# Nanobody variants against a DUF6503 family protein from Flavobacteriaceae

Target, a DUF6503 family protein: MKKSILLLFILFTTNYSFSQEITGQELLEKAIQYHDPNGNWETFNSTFFVTMKTPNKPDRYSTIKIDLPNQYFQVQATQDKKITNYILDKGKCEILFNGKTPTEKEQKENSLNCDRANLYKNYYV

Starting design, a nanobody: QVQLQESGGGLVQAGGSLRLSCATSTHILHIAAMAWFRQAPGKEREFVAVLRRSGDSTDYANSVKNRFTISRDNAKNTVYLQMNSLKPEDTAVYYCAARVFITTSLRESSFDNWGQGTQVTVSS

Co-folded model of the target and the binder:
């Protein structure tokens, strides 16, 4: 189970009255129960939402799709009026910036590359 | 799965105004586009308006341009359809729809989450 990746998520998506560690474990357990109710991770296909709150930075709203039977992974993140999509479809990488293929300048300024797409996949999958 | 709940429908006289609300179960900034569709009895469901998160761009069906306005309130996780200068032809069930991931399509099939609809009736 990828507890360390989910804990990073959970710390940024919740501001519950419980301790952050308890809230993080609860969110992790709910995600596992929702996405893998019978313990069959290989058939996992779901979409979930993460909000990252960092002091003195705009909130980051991420939507993640994992479809393991089809070897599909997508992260769509909105932050500071910019929308990025990292798509891995059967090993092929596609990146969108505000719904379009990014220019080289946009890629450099926003760190839009396939190494980052694979980093996200390795964190969630 | 995004849960969508419409409200604000009802009976109104021609020339009147009505505002529909669509509450979402997640923050609107997780959703790439929110739209309104409508279906009159015996007719196919038709596009009315869309609000896209990218650049906050909007688009409208020709039949409602300059009468209807789509807007959002991020703090309330709600999208609105302000309907002015209503005509009997606007009578329909109005559906809120969401497309979670960005795409260029405005087709009904590109929207993967739908509300149950709210009735709007415009009397002569």
């Amino acid at each position: 189970m990828k507890k360390s990746i989910l804990l990073l998520f959970i710390l940024f998506t919740t501001n519950y009255s419980f301790s952050q560690e308890i809230t993080g474990q609860e969110l992790l357990e709910k995600a596992i129960q929702y996405h893998d109710p019978n313990g069959n991770w290989e058939t996992f296909n779901s979409t979930f939402f993460v909000t990252m709150k960092t002091p003195n930075k705009p909130d980051r709203y991420s939507t993640i799709k994992i479809d393991l039977p089809n070897q599909y992974f997508q992260v769509q993140a909105t932050q500071d009026k910019k929308i990025t999509n990292y798509i891995l479809d059967k090993g092929k990488c596609e990146i969108l910036f505000n719904g379009k293929t990014p220019t080289e300048k946009e890629q450099k300024e926003n760190s839009l590359n396939c190494d980052r797409a694979n980093l996200y996949k390795n964190y969630y999958v | 799965q995004v849960q969508l709940q419409e409200s604000g429908g009802g009976l109104v006289q021609a020339g009147g105004s009505l505002r529909l609300s669509c509450a979402t179960s997640t923050h609107i900034l997780h959703i790439a586009a929110m739209a309104w569709f409508r279906q009159a009895p015996g007719k196919e469901r038709e596009f009315v308006a869309v609000l896209r998160r990218s650049g906050d761009s909007t688009d409208y069906a020709n039949s409602v341009k300059n009468r209807f306005t789509i807007s959002r309130d991020n703090a309330k996780n709600t999208v609105y359809l302000q309907m002015n200068s209503l005509k009997p032809e606007d009578t329909a069930v109005y559906y809120c729809a969401a497309r979670v991931f960005i795409t260029t399509s405005l087709r009904e099939s590109s929207f993967d989450n739908w509300g149950q609809g709210t009735q709007v009736t415009v009397s002569s």

All structures and outcomes here are computed rather than measured, so real experiments might not agree with them.

Trial 1. The starting design is the baseline, and residues are counted sequentially along each chain. Is H30I together with R53W a neutral change as far as binding goes?
Prediction: No, it's strongly detrimental, and the baseline stays. In the baseline, His30 (CDR1) packs against target Phe49, Tyr61 and Ser62, and its side chain hydrogen-bonds to Thr51 and the backbone of Val50. Its own backbone bonds to Thr63. Arg53 (CDR2) packs against Thr78 and Ile83. The variant's pose is too uncertain to read new contacts. Isoleucine cannot make histidine's side-chain hydrogen bonds, which may contribute, but the pair leaves the blame unassigned.

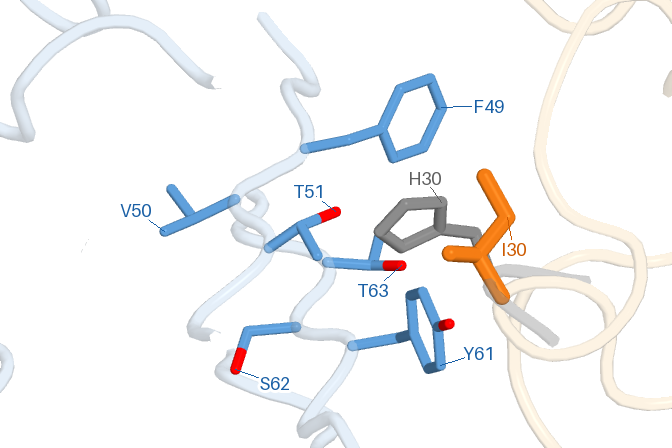
H30I in close-up, with the old side chain in gray, the new one in orange, and target residues Phe49, Val50, Thr51, Tyr61, Ser62 and Thr63 in blue. Dashes in these pictures mark polar contacts in a single prediction; only those that persist from model to model count as bonds in the text.

Trial 2. Could A32V, S54A and I102F, made together on the same baseline, weaken the interaction with the target?
Prediction: Yes, they likely weaken it, and the baseline stays. Residue 32 (CDR1) only grazes target Gln76 before and after. Ala54 (CDR2) keeps a slight touch on Ile83 but loses the one on Asn98. Phe102 (CDR3) actually gains contacts, with Ile83, Asn98 and a backbone hydrogen bond to Gln74. Elsewhere, His30 loses its bond to Thr51 and Val100 its packing on Thr63. Perhaps the bulkier Phe102 costs more nearby than it gains, though three mutations moved at once.

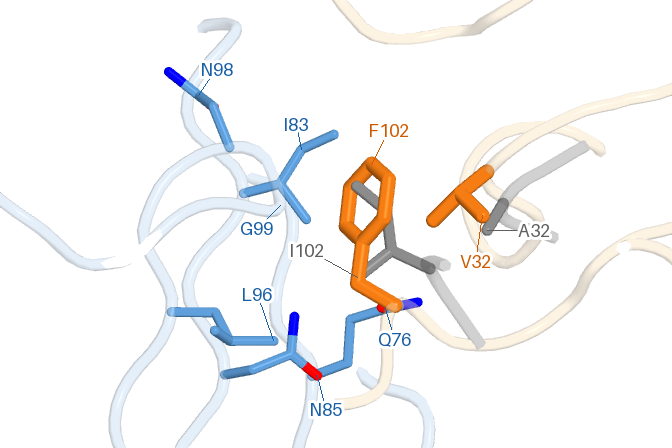
I102F and A32V in close-up, with target residues Gln76, Ile83, Asn85, Leu96, Asn98 and Gly99.

Trial 3. I only have budget for variants that improve binding. Does T26N with L29I, both in CDR1, qualify?
Prediction: It doesn't; binding goes down sharply, and the baseline stays. Thr26 packs on target Phe49. Leu29 packs on Tyr61, and its backbone hydrogen-bonds to Thr78. The variant has no pose reliable enough to show what replaces these contacts. Asparagine is more polar than threonine, which may suit the aromatic face of Phe49 less well, but the two mutations cannot be separated.

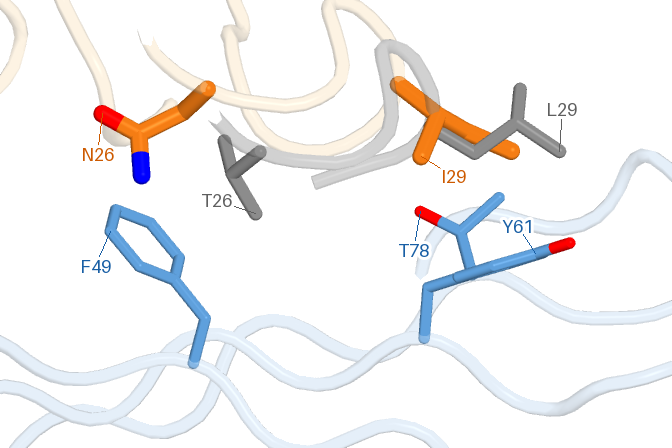
L29I and T26N in close-up, with target residues Phe49, Tyr61 and Thr78.

Trial 4. Suppose L29N were present alone in the baseline. Would this binder become a poorer binder of the target?
Prediction: No, about as good as before; the baseline stays. Asn29 still packs on target Tyr61, as Leu29 did, while the backbone hydrogen bond to Thr78 is no longer seen. The retained packing may be why so large a change in polarity costs little here.

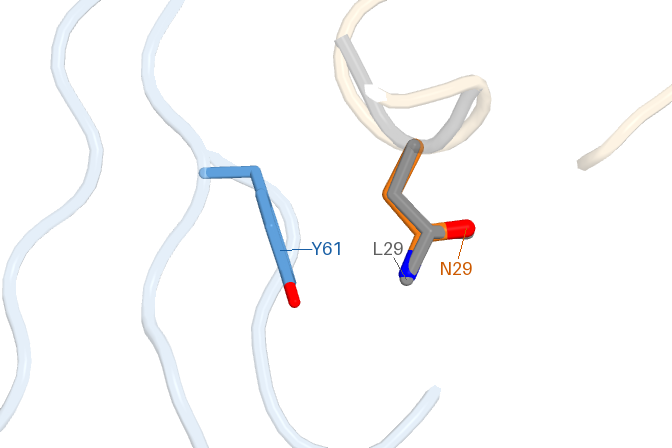
L29N in close-up, with target residue Tyr61.

Trial 5. Can H30S, a single mutation in CDR1, be regarded as beneficial for engagement of the target?
Prediction: No, it is strongly detrimental, and the baseline stays. His30 has the packing and hydrogen bonds described in Trial 1, reaching from target Phe49 to Thr63. Serine is polar too, but it is small and has no ring, so it probably cannot fill the same space against Phe49 and Tyr61. The variant's pose is too uncertain to confirm this.

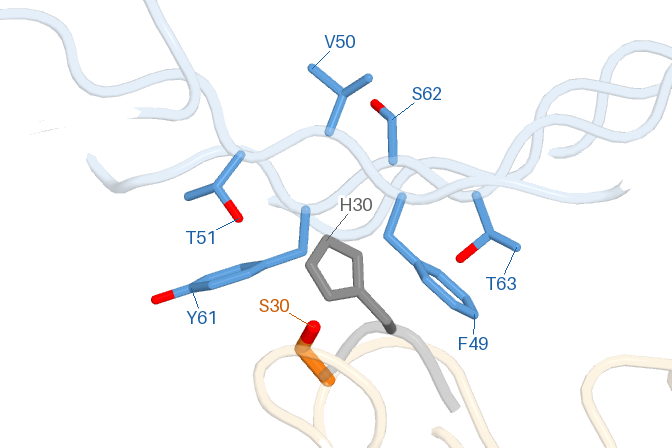
H30S in close-up, with the variant laid onto the earlier design's pose, and target residues Phe49, Val50, Thr51, Tyr61, Ser62 and Thr63.

Trial 6. Is R53W, tried alone in CDR2, a neutral change as far as binding goes?
Prediction: No, it's beneficial, and the variant becomes the new baseline. Arg53 packs on target Thr78 and Ile83, yet Trp53 shows no steady contact in this model, so the contacts do not explain the gain. The result does shed light on Trial 1: with R53W helpful by itself, H30I is the likelier source of that pair's predicted loss.

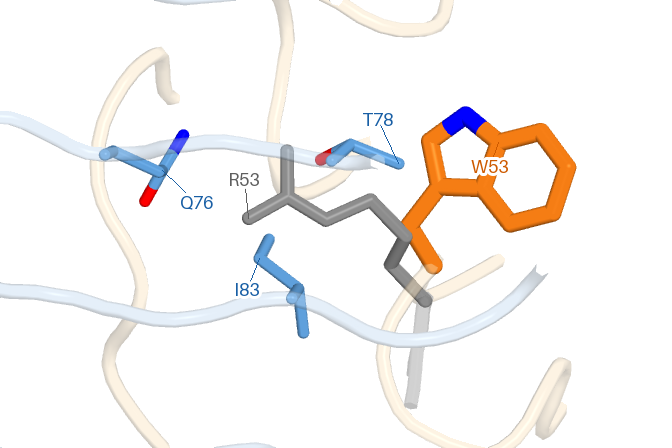
R53W in close-up, with target residues Gln76, Thr78 and Ile83.

Trial 7. With Trp53 now in the baseline, could H27K, S54Y and F101Y together weaken the interaction with the target?
Prediction: Yes, they likely weaken it a great deal, and the baseline stays. His27 (CDR1) packs on and hydrogen-bonds to target Tyr61. Ser54 (CDR2) lightly touches Ile83 and Asn98. Phe101 (CDR3) packs across Thr47, Thr63, Lys65, Gln74 and Gln76. No replacement can be placed with confidence. H27K swaps an aromatic ring for a flexible charged chain, a plausible loss beside Tyr61, but the share of each mutation is unknown.

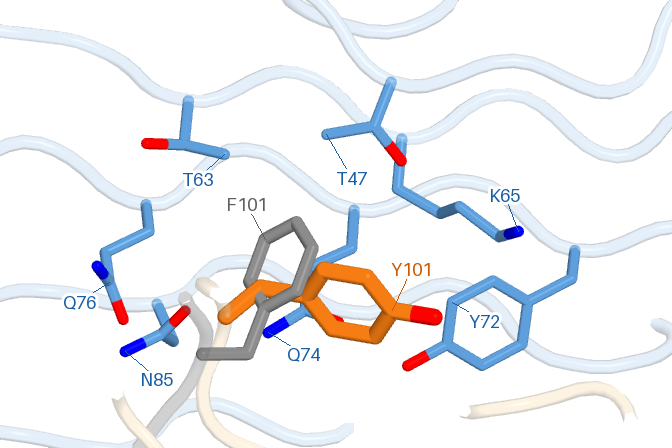
F101Y in close-up, with target residues Thr47, Thr63, Lys65, Tyr72, Gln74, Gln76 and Asn85.

Trial 8. I only have budget for variants that improve binding. Does H30I with S54D qualify?
Prediction: It doesn't; binding goes down, and the baseline stays. Ile30 keeps packing on target Phe49 and Tyr61 but loses Ser62 and all of His30's hydrogen bonds. Leu29 also stops packing on Thr78. On the CDR2 side there are gains: Asp54 lies near Lys81, Asp56 forms a salt bridge with it, and Trp53 hydrogen-bonds to its backbone. The losses around residue 30 seem to outweigh these, though the pair is not separated.

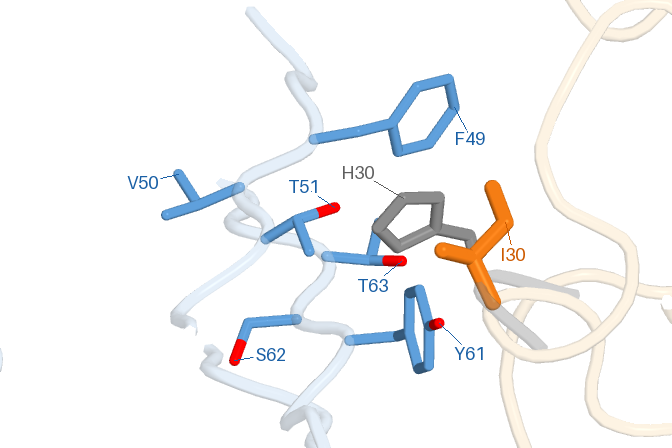
H30I in close-up, with target residues Phe49, Val50, Thr51, Tyr61, Ser62 and Thr63.

Trial 9. Suppose S54Y and I102R were present. Would this binder become a poorer binder of the target?
Prediction: Yes, a poorer one, and the baseline stays. Tyr54 packs on target Ile83 and Asn98, where Ser54 barely reached. Arg102 keeps Ile102's contacts, packing on Ile83 and Gly99 with a backbone hydrogen bond to Gln76. The contact list therefore offers no explanation. One possibility is that a charged arginine is less at ease than isoleucine beside the greasy Ile83.

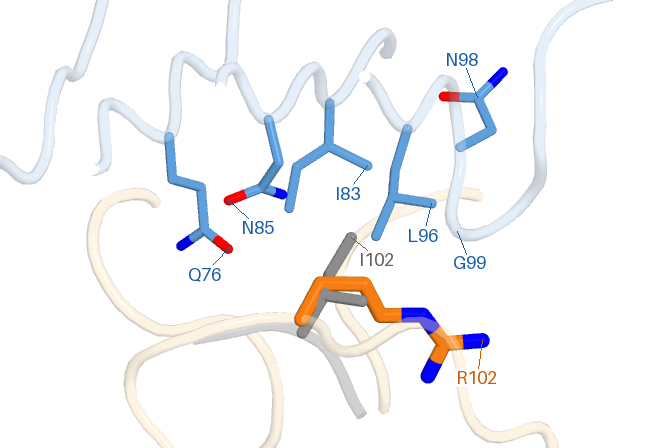
I102R in close-up, with target residues Gln76, Ile83, Asn85, Leu96, Asn98 and Gly99.

Trial 10. Can H30F, made alone, be regarded as beneficial for engagement of the target?
Prediction: No, it is inconsequential, and the baseline stays. Phe30 packs on target Phe49, Val50, Tyr61 and Ser62 and keeps the backbone hydrogen bond to Thr63. It gives up the side-chain bonds to Thr51 and the Val50 backbone, and Leu29 loses its packing on Thr78. Compared with the serine and isoleucine trials, this suggests that an aromatic ring at position 30 matters more than its hydrogen bonds.

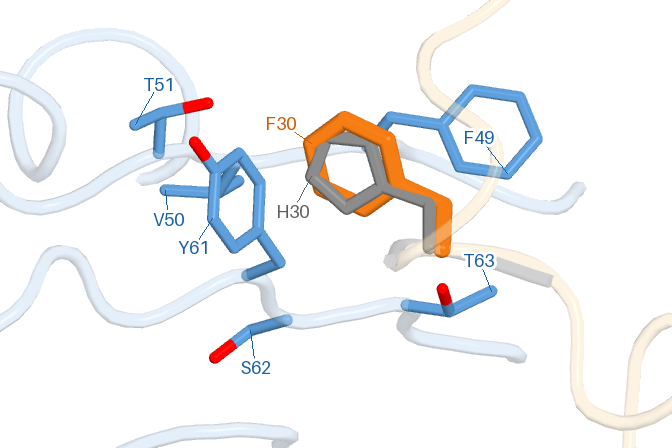
H30F in close-up, with target residues Phe49, Val50, Thr51, Tyr61, Ser62 and Thr63.

Trial 11. Is the combination of L29N, S54D and I102L a neutral change as far as binding goes?
Prediction: No, it's beneficial, and all three mutations enter the new baseline. Asn29 packs on target Tyr61 and keeps the backbone hydrogen bond to Thr78, losing only the packing on Thr78. Leu102 reproduces Ile102's contacts with Gln76, Ile83 and Gly99. Asp54 now sits near Lys81, Asp56 gains a salt bridge with it, and Trp53 bonds to its backbone. Added negative charge near a lysine is a reasonable explanation, but the trio shares the credit.

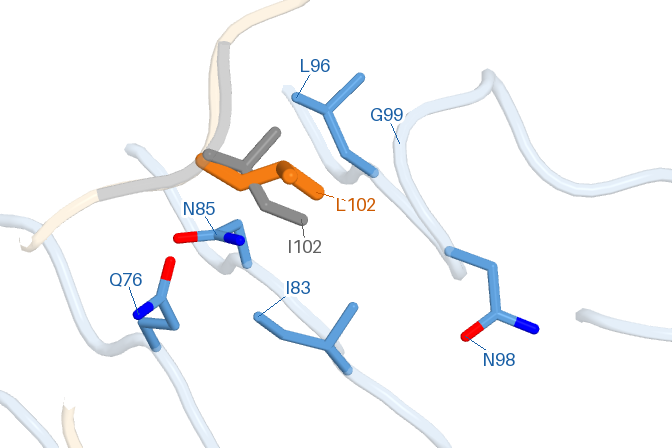
I102L in close-up, with target residues Gln76, Ile83, Asn85, Leu96, Asn98 and Gly99.

Trial 12. Could V100I, a single CDR3 mutation on the updated baseline, weaken the interaction with the target?
Prediction: Unlikely; it should stay similar, and the baseline stays. The backbone of residue 100 hydrogen-bonds to target Gln76 with either side chain. Valine and isoleucine are both greasy and differ little in size, which fits the flat result.

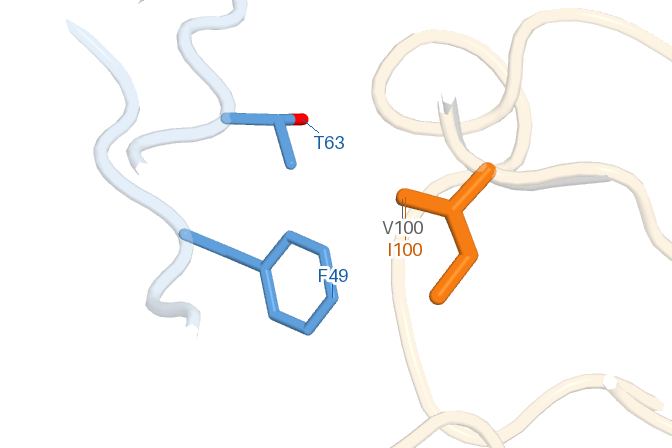
V100I in close-up, with target residues Phe49 and Thr63.

Trial 13. I only have budget for variants that improve binding. Does H30R with D54Y and T104I qualify?
Prediction: It doesn't; binding goes down sharply, and the baseline stays. Arg30 still packs on target Phe49 and Tyr61 and has several hydrogen bonds, including one to Thr51. Tyr54 packs on Ile83 and Asn98, and Ile104 (CDR3) packs on Glu94 and Leu96. Against these gains, Trp53 loses its bond to the Lys81 backbone and Thr26 its packing on Phe49. Removing Asp54's negative charge near Lys81 may hurt, but no single mutation can be blamed.

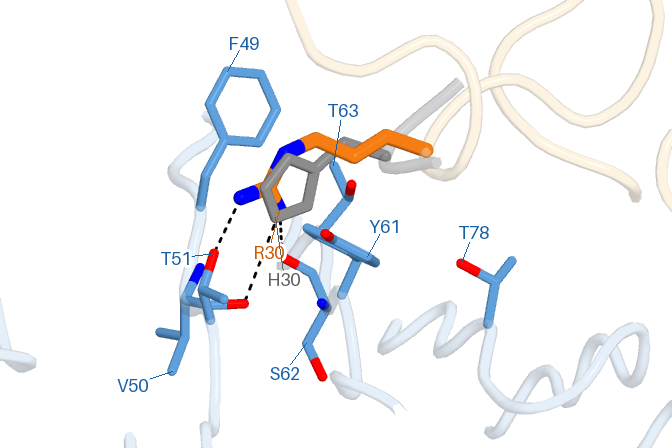
H30R in close-up, with target residues Phe49, Val50, Thr51, Tyr61, Ser62, Thr63 and Thr78.

Trial 14. Suppose H27W and L102Y were present. Would this binder become a poorer binder of the target?
Prediction: Yes, a much poorer one, and the baseline stays. Trp27 packs on target Thr51, Lys53 and Tyr61 but lacks His27's hydrogen bond to Tyr61. Tyr102 keeps the backbone bond to Gln76 and the packing on Gly99 but loses Ile83. A bulkier, more polar side chain may fit that greasy contact less well than leucine; the two effects remain entangled.

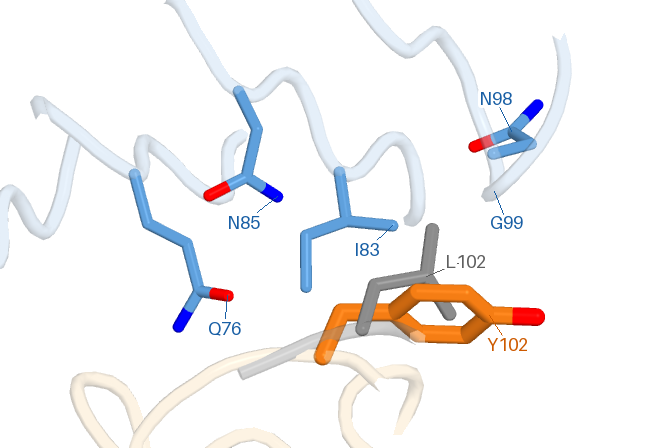
L102Y in close-up, with target residues Gln76, Ile83, Asn85, Asn98 and Gly99.

Trial 15. Can W53R, D54S and R99P together be regarded as beneficial for engagement of the target?
Prediction: No, they are strongly detrimental, and the baseline stays. The first two restore the starting residues in CDR2. Arg53 packs only on target Thr78, whereas Trp53 packs on Ile83 and Asn98 and bonds to the Lys81 backbone. Ser54 touches Ile83 and Asn98 but has no charge to offer Lys81. Residue 99 (CDR3) has no steady contact either way. Losing the acid near Lys81 may contribute, although proline's effect on the loop cannot be excluded.

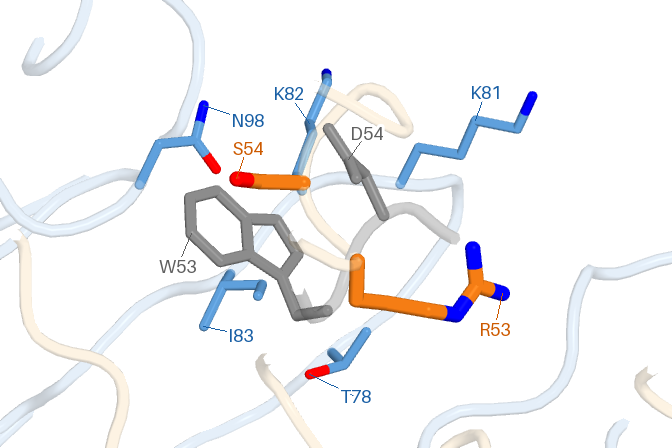
W53R and D54S in close-up, with target residues Thr78, Lys81, Lys82, Ile83 and Asn98.

Trial 16. Is T26V with T103N a neutral change as far as binding goes?
Prediction: No, it's beneficial, and both mutations enter the new baseline. Val26 packs on target Phe49 as Thr26 did, and its greasier side chain may suit that aromatic neighbor. Asn103 (CDR3), where threonine had no steady contact, lightly touches Gln74 and Leu96. His30 now packs on Val50 and exchanges its bond to the Val50 backbone for one to the Ser62 backbone. The two mutations share the credit.

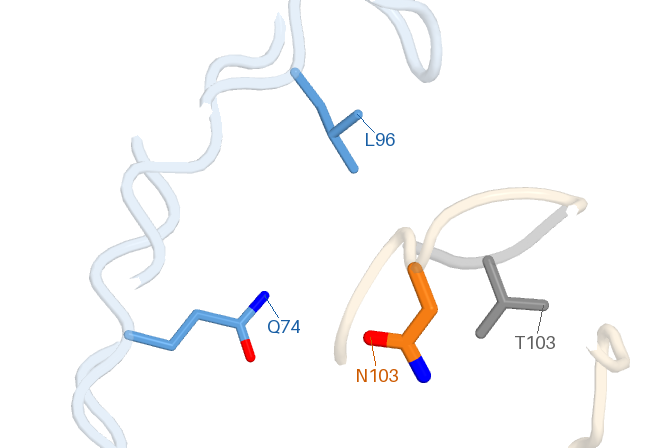
T103N in close-up, with target residues Gln74 and Leu96.

Trial 17. Could V26L with N29Y, both in CDR1, weaken the interaction with the target?
Prediction: Yes, they likely weaken it a great deal, and the baseline stays. Leu26 still packs on target Phe49, and Tyr29 keeps both the packing on Tyr61 and the backbone hydrogen bond to Thr78. The one listed loss is framework Val2's contact with Phe49. Two larger side chains may crowd this area, but the contacts alone hardly account for so large a drop.

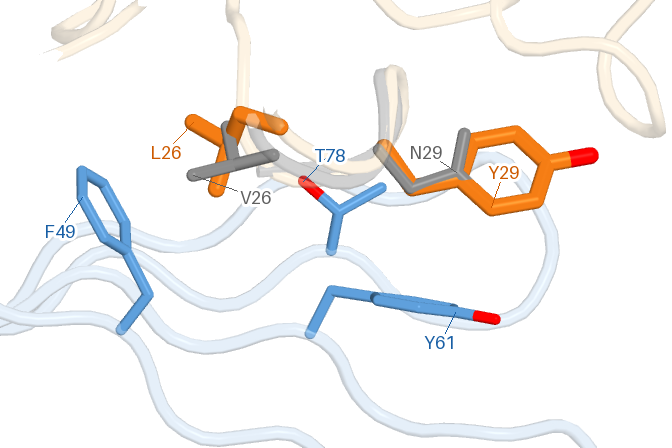
N29Y and V26L in close-up, with target residues Phe49, Tyr61 and Thr78.

The best design overall is the baseline set in Trial 16, predicted to be far better than the start. It carries T26V, L29N, R53W, S54D, I102L and T103N.

Final design: QVQLQESGGGLVQAGGSLRLSCATSVHINHIAAMAWFRQAPGKEREFVAVLRWDGDSTDYANSVKNRFTISRDNAKNTVYLQMNSLKPEDTAVYYCAARVFLNTSLRESSFDNWGQGTQVTVSS

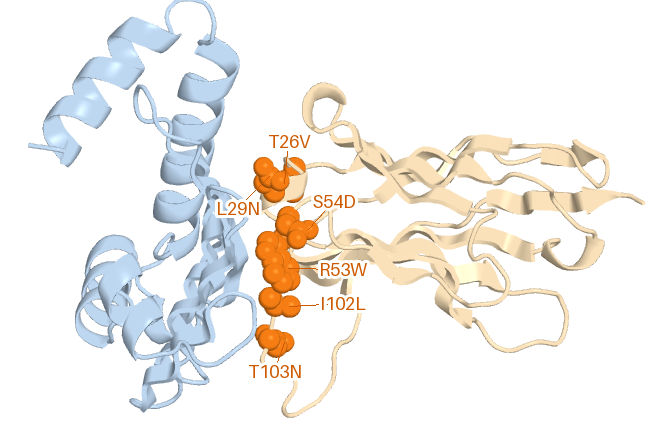
The whole final complex, with the target in pale blue, the binder in pale orange, and the side chains that differ from the start as orange spheres.

## What this target wants from a binder

The predictions favor an aromatic side chain at binder position 30, set against target Phe49 and Tyr61. Histidine and phenylalanine score alike there, serine alone is very costly, and isoleucine and arginine appear only in losing combinations. Nearby, His27 is best kept, since lysine and tryptophan both came in losing sets. Position 29 tolerates leucine or asparagine, while isoleucine and tyrosine arrived in losing pairs. At position 26, a compact greasy valine is favored over asparagine or leucine, again only from paired mutations.

In CDR2, tryptophan at 53 is favored on its own evidence. Aspartate at 54, with Asp56 beside it, suits the positive charge of target Lys81, though it was never tested alone; tyrosine at 54 was in three losing sets.

In CDR3, Phe101 covers the strand residues from Thr47 to Gln76, and its one replacement, tyrosine, came in a losing set. Position 100 accepts valine or isoleucine. Position 102 seems to want a greasy, unbranched-ring-free side chain such as leucine beside Ile83; phenylalanine, arginine and tyrosine all came in losing combinations. More contacts did not reliably mean a better prediction, so contact lists are best read as clues, not as scores.